# Residue replacements in a nanobody designed against an HTH arsR-type protein

The target is an HTH arsR-type domain-containing protein from unclassified Candidatus Saccharibacteria.

Target sequence: MMNVRQVEKIVKGFANRRRIQILMIIENNPGITLYEIAQKAKIRFRNASEHTRKLAEAELIVKKYKAQTVEHRLTDRGRKALKFCRIIE

Starting nanobody, numbered sequentially along the chain: QVQLQESGGGLVQPGGSLRLSCAASGSISSALETGWYRQPPGKQREWVATIFDDGSTDYADSVKGRFAISRDNAKNTVYLQMNDLKPEDTAVYYCNAIFRNGGSWGQGTQVTVSS

The predicted pose of the binder on its target:
């Protein structure tokens, strides 16, 4: 049975062109840092910080806390979100 | 590598206030952002507040209006003023700083809100 509240949370998490772009960047660069995400997406650091927090809240990425950095990786849900986007484009 | 040390945690009653400090061993002014996270008992670490190099701030919805993050570059310290504390604010609070070439985490300070 589909949990529509959970689906809404997931969809809202990636319903943004920058967040879809960031998901693709992370897909191609597992373990990428926040600074690198901002550089590759050509956006201000603050905007990358906000977008990655929203992606993590929607469980589309995980932030792996290391001693000296925070690394970003897709979850299974994040991979499925990108697959969905490619199907409907 | 900048080392971070949190302090100011403790036991407080609901409705009370605490101010957390995060002292850096070196210059915090070069950080792209500094912030606070918390880990409630049995839960994953969650974001609380961030202050960016330009002084702008951002907060998790659960703490907006109650918490205020600030930075004193001269003292290499970031603060989290926590007002109107609730039992759900109980957690270990961690500060972090993100630099161009990496980041640093503190070791955490316990905040317990309980009657």
């Amino acid at each position: 049975m589909m949990n529509v509240r959970q689906v809404e949370k997931i969809v809202k998490g990636f319903a943004n062109r920058r967040r879809i772009q960031i998901l693709m960047i992370i897909e191609n660069n597992p373990g990428i840092t926040l600074y690198e995400i901002a550089q590759k997406a050509k956006i201000r650091f603050r905007n990358a910080s906000e977008h990655t927090r929203k992606l993590a809240e929607a469980e589309l990425i995980v932030k792996k806390y290391k001693a000296q950095t925070v690394e970003h990786r897709l979850t299974d849900r994040g991979r499925k979100a990108l697959k969905f986007c490619r199907i409907i484009e | 590598q900048v080392q971070l040390q949190e302090s100011g945690g403790g036991l407080v009653q609901p409705g009370g206030s605490l101010r957390l400090s995060c002292a850096a061993s070196g210059s915090i002014s070069s950080a792209l952002e500094t912030g606070w996270y918390r880990q409630p008992p049995g839960k994953q670490r969650e974001w609380v507040a961030t202050i960016f190099d330009d002084g702008s701030t951002d907060y998790a919805d659960s703490v907006k209006g109650r918490f205020a993050i600030s930075r004193d570059n001269a003292k290499n310290t970031v603060y989290l003023q926590m007002n109107d504390l609730k039992p759900e604010d109980t957690a270990v609070y961690y500060c972090n700083a993100i630099f161009r070439n990496g980041g640093s985490w503190g070791q955490g300070t316990q905040v317990t809100v309980s009657s």

All structures and binding outcomes here were predicted computationally, not measured.

Candidate 1. With F52Y in CDR2 and R100W and G102L in CDR3, predicted binding was weaker than for the starting design, the first incumbent. Y52 added a hydrogen bond to target R53, and L102 rested against target Q68. W100 still lay against target Y35 but lost arginine's hydrogen bond to it, a possible cost that was not tested alone.

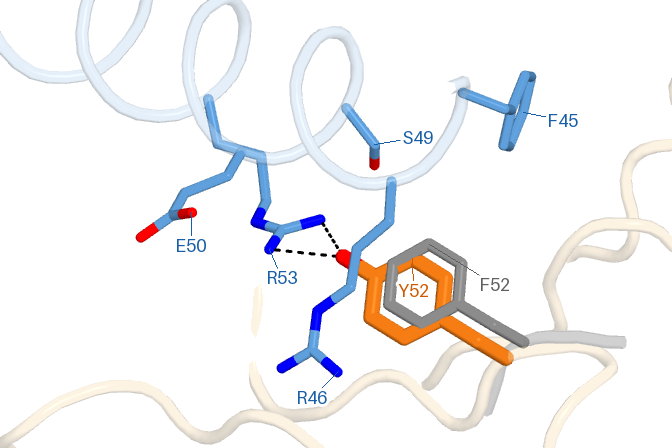
F52Y near target F45, R46, S49 and R53, with the old side chain gray, the new one orange and target residues blue. Dashes in these pictures mark polar contacts in a single prediction; the text follows the consensus of the predictions, so the two can differ.

Candidate 2. The CDR2 replacements F52K, D54Q and S56A made predicted binding much weaker, leaving no reliable pose. F52 had packed against target R46 and S49, and S56 had hydrogen-bonded to R46. Alanine cannot make that side-chain bond, and lysine may be repelled by the target's arginines.

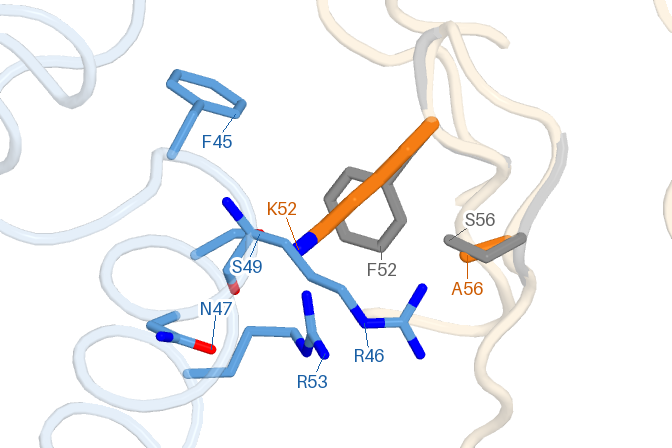
F52K and S56A laid onto the incumbent's pose, near target R46, S49 and R53.

Candidate 3. F52I, S56L and G102P also gave much weaker predicted binding. The model could not place this nanobody confidently. It lacked the ring at 52 and the hydroxyl at 56, both of which had met target R46, and proline may have constrained CDR3.

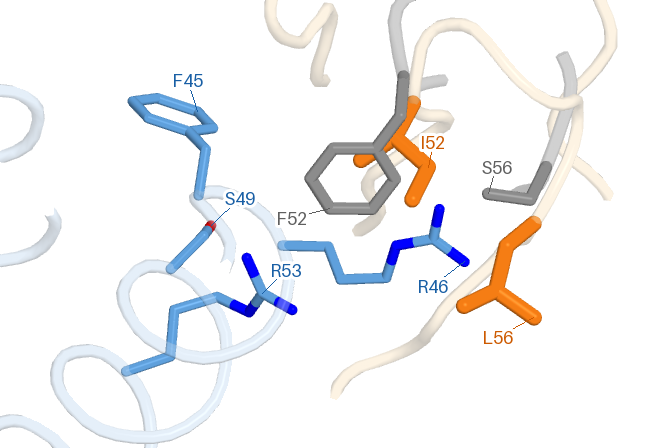
F52I and S56L beside target F45, R46, S49 and R53.

Candidate 4. After the single CDR1 replacement L32F, predicted binding was far weaker. L32 had fitted against the rings of target Y35 and F45. Phenylalanine is also hydrophobic, so the loss of a dependable pose suggests a problem of size or shape.

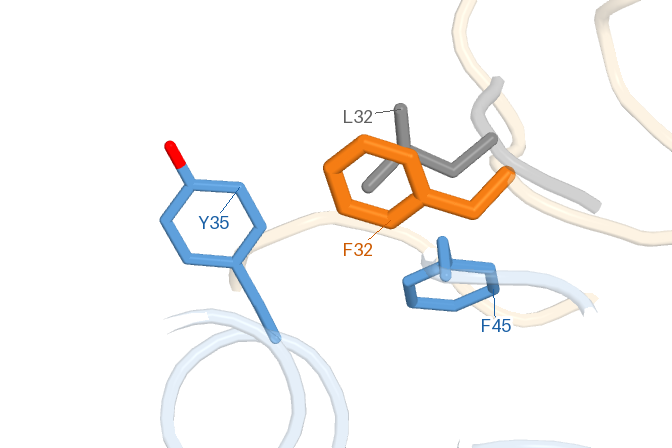
L32F beside target Y35 and F45.

Candidate 5. Combining F52Y with I98T and F99W in CDR3 made predicted binding stronger, and this became the incumbent. Y52 packed against target F45, R46 and S49 and hydrogen-bonded to R53. Binder D58 gained a salt bridge with target R46, and binder N96 settled against target Y65. T98 gave up isoleucine's contact with F45, while position 99 still had no lasting contact. Since F52Y also appeared in candidate 1, it cannot be credited alone.

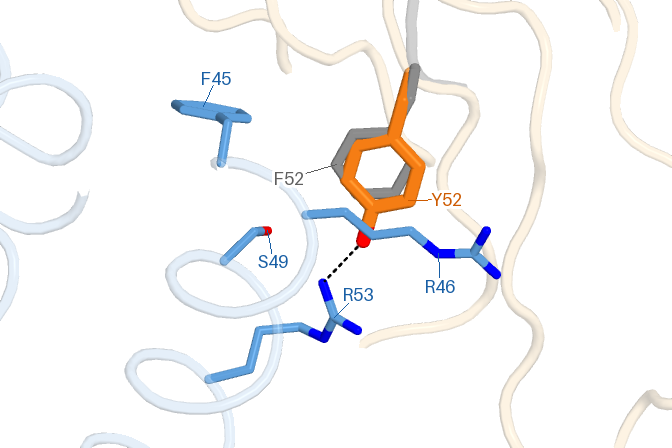
F52Y beside target F45, R46, S49 and R53.

Candidate 6. Y52N left predicted binding much weaker than the new incumbent's, with no trustworthy pose. Asparagine can form hydrogen bonds, but it probably covers too little of the target helix where tyrosine had lain across F45, R46 and S49.

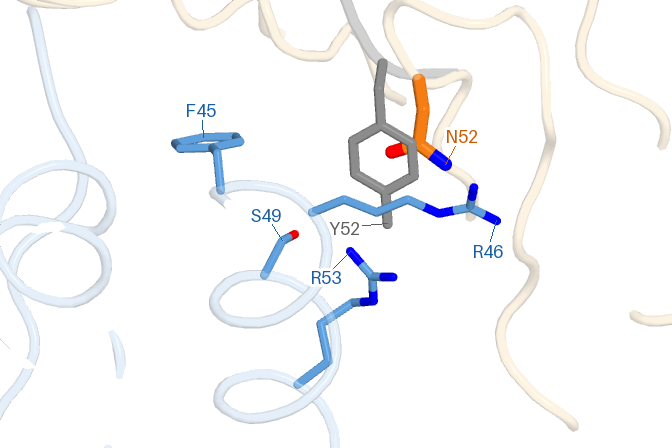
Y52N near target F45, R46, S49 and R53.

Candidate 7. For Y52M, G102E and G103N together, predicted binding was again much weaker. The two glycines had only grazed the target around residues 65 to 70, whereas Y52 had been closely engaged. Methionine may be a poor substitute for a flat ring, though without a settled pose the cause remained open.

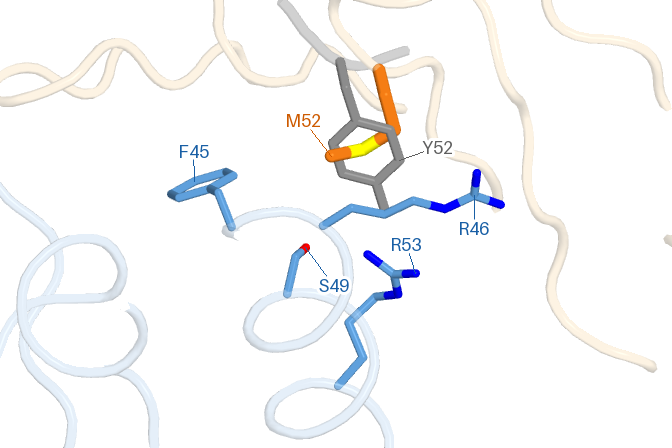
Y52M near target F45, R46, S49 and R53.

Candidate 8. The replacement Y52Q produced far weaker predicted binding. Of tyrosine's target partners, glutamine kept only R46, and the pose shifted. Binder T57 and D58 lost their bonds to R46, and D58 approached the like-charged target E50. New links from binder E33 to target R53 and from binder G103 to target Q68 apparently did not compensate.

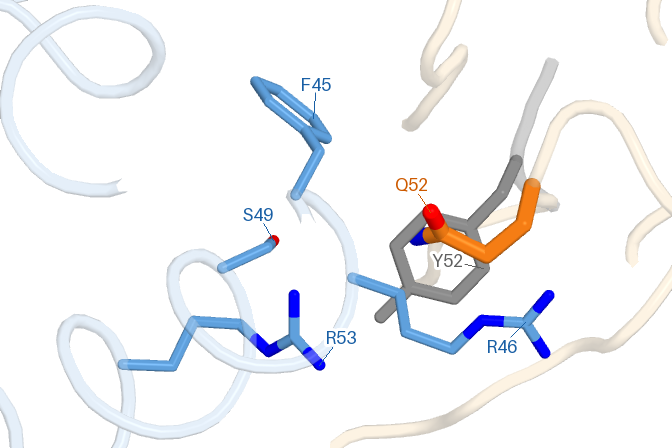
Y52Q near target F45, R46, S49 and R53.

Candidate 9. S56W, G102S and G103H yielded stronger predicted binding and were carried forward. Where glycine had offered no side chain, H103 packed against target Y65, T69 and V70. It also hydrogen-bonded to the backbone of target K66 and paired backbone to backbone with Q68, which S102 only brushed. These contacts plausibly contributed, although H103 was not tested alone.

In CDR2, W56 exchanged serine's hydrogen bond to target R46 for packing against it. Binder D54 took over the R46 salt bridge from D58, which now lay near target E50, and binder T57 lost its backbone bond to R46. The hydrogen bond from binder Y52 moved from target R53 to S49.

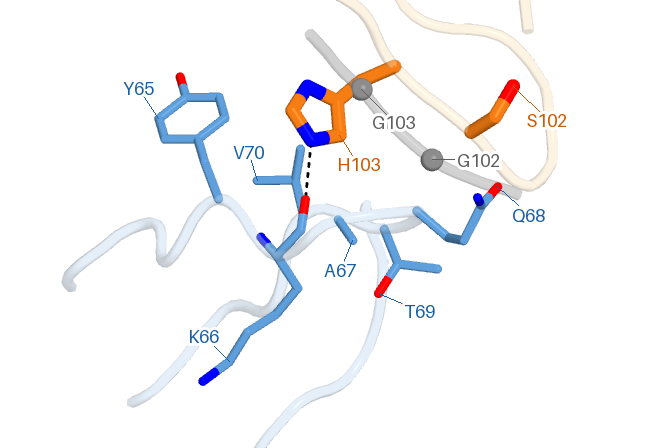
G103H and G102S beside target Y65, K66, Q68, T69 and V70.

Candidate 10. Predicted binding with L32I, E33K and W56E was much weaker, and no convincing pose emerged. Binder L32 and E33 had both leaned on target F45, with E33 also accepting a hydrogen bond from S49. Reversing that charge near an arginine-rich helix may have hurt, as may losing the packing of W56 against target R46.

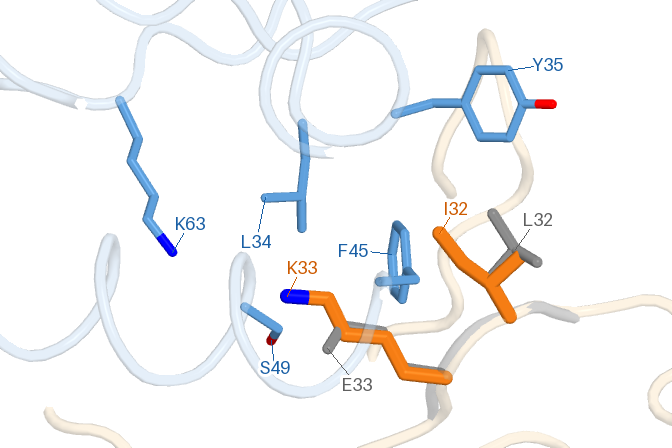
E33K and L32I laid onto the incumbent's pose, near target Y35, F45 and S49.

Candidate 11. Y52D on its own led to far weaker predicted binding. Aspartate formed a salt bridge with target R46 but lost tyrosine's packing and its hydrogen bond to S49. At this position, covering the helix appears to matter more than matching its charge.

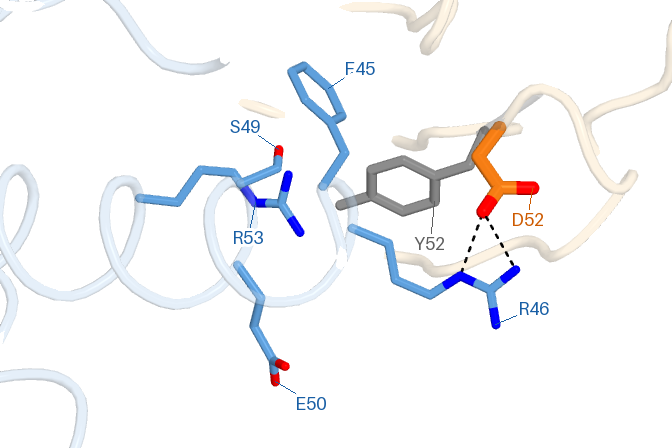
Y52D near target F45, R46, S49 and R53.

Candidate 12. When L32V, E33Y and D58N were introduced, predicted binding became much weaker and the pose uncertain. Both CDR1 contacts with target F45 were altered at once. Neutralizing D58 removed a possible repulsion from target E50, but also the charge needed for its salt bridge with R53.

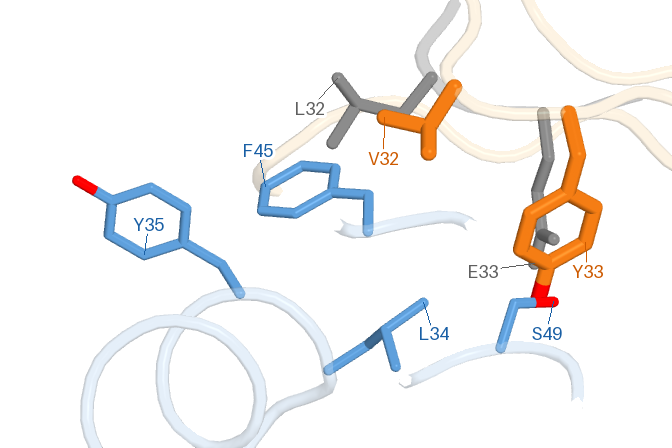
E33Y and L32V near target Y35, F45 and S49.

Candidate 13. L32E, T50Q and D54Y likewise made predicted binding far weaker, without a credible pose. A charge replaced the leucine beside the hydrophobic target F45, and the acid that had paired with target R46 was gone. Either could have been costly. Binder T50 had made only a glancing contact with target R53.

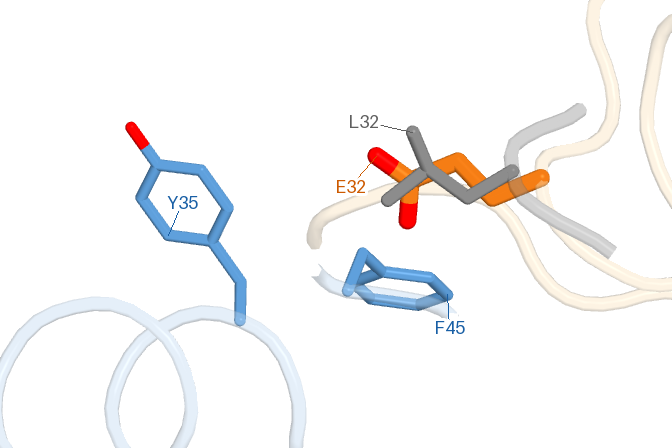
L32E beside target Y35 and F45.

Candidate 14. N96H, at the base of CDR3, gave stronger predicted binding and became the incumbent. Asparagine had by now scarcely reached target Y65, whereas histidine packed against it. The gain belongs to this one replacement, probably because the larger ring offers tyrosine more surface.

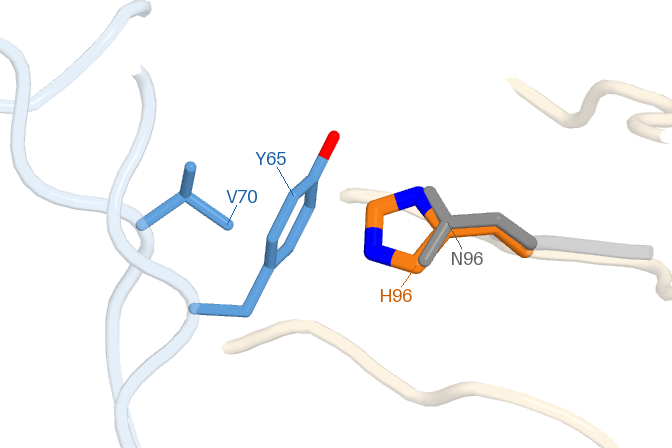
N96H beside target Y65 and V70.

Candidate 15. With W56L, predicted binding was essentially unchanged, and the incumbent kept its tryptophan. Leucine packed against target R46 just as tryptophan had, suggesting that nonpolar bulk suffices here without an aromatic ring.

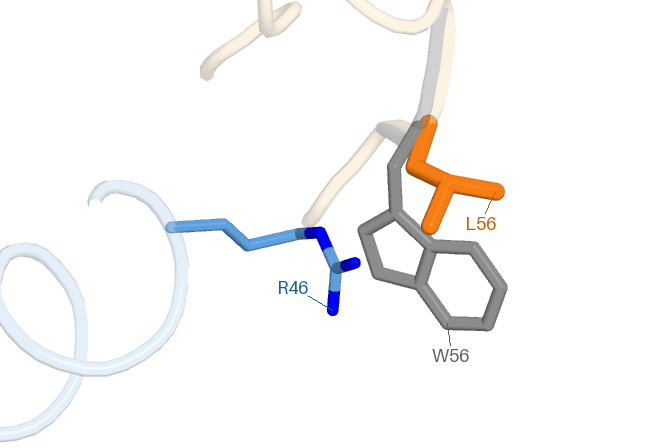
W56L beside target R46.

Candidate 16. E33G, Y52R and H96F resulted in much weaker predicted binding. The replacements removed both side chains that had hydrogen-bonded to target S49, put a positive charge near target R46, and changed the ring facing target Y65. No firm pose remained to help separate these effects.

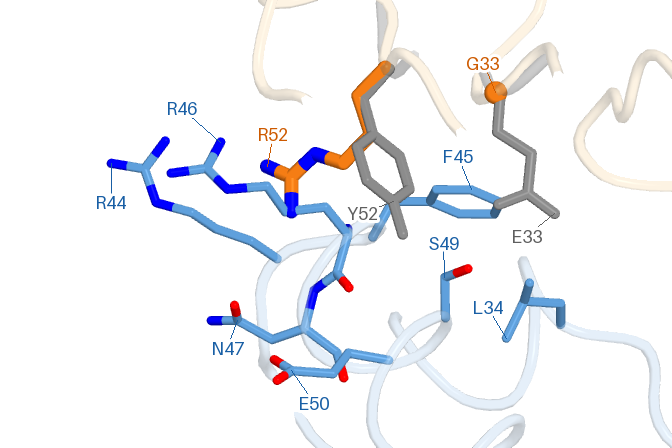
Y52R and E33G laid onto the incumbent's pose, near target F45, R46 and S49.

The best design overall was candidate 14, carrying F52Y, S56W, N96H, I98T, F99W, G102S and G103H. Its predicted binding was far stronger than the starting design's, and its interface was modelled with confidence.

Final sequence: QVQLQESGGGLVQPGGSLRLSCAASGSISSALETGWYRQPPGKQREWVATIYDDGWTDYADSVKGRFAISRDNAKNTVYLQMNDLKPEDTAVYYCHATWRNSHSWGQGTQVTVSS

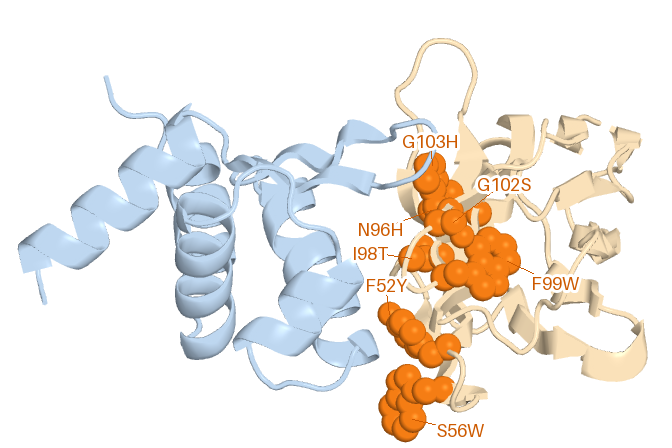
The final complex, with the target pale blue, the binder pale orange and side chains that differ from the start as orange spheres.

The predictions favor a binder that covers two parts of this target. On the helical face, they favor leucine at binder position 32 against target Y35 and F45, and an aromatic ring at 52 across target F45, R46 and S49. Position 56 accepted either tryptophan or leucine against R46. The best design also kept acids at 33, 54 and 58, facing target S49, R46 and R53 respectively, though none was tested alone. Binder R100 and framework W47 added packing against target Y35 and R53.

On the strands and loop from target Y65 to V70, the predictions favor rings: histidine at binder position 96 beside Y65, accompanied by H103, which also bonded to the loop's backbone, and framework W105.

The clearest things to avoid are phenylalanine at 32 and asparagine, glutamine or aspartate at 52, each of which sharply weakened predicted binding by itself. Every candidate that replaced L32 or removed the ring at 52 was predicted to bind much more weakly, even when it gained a salt bridge.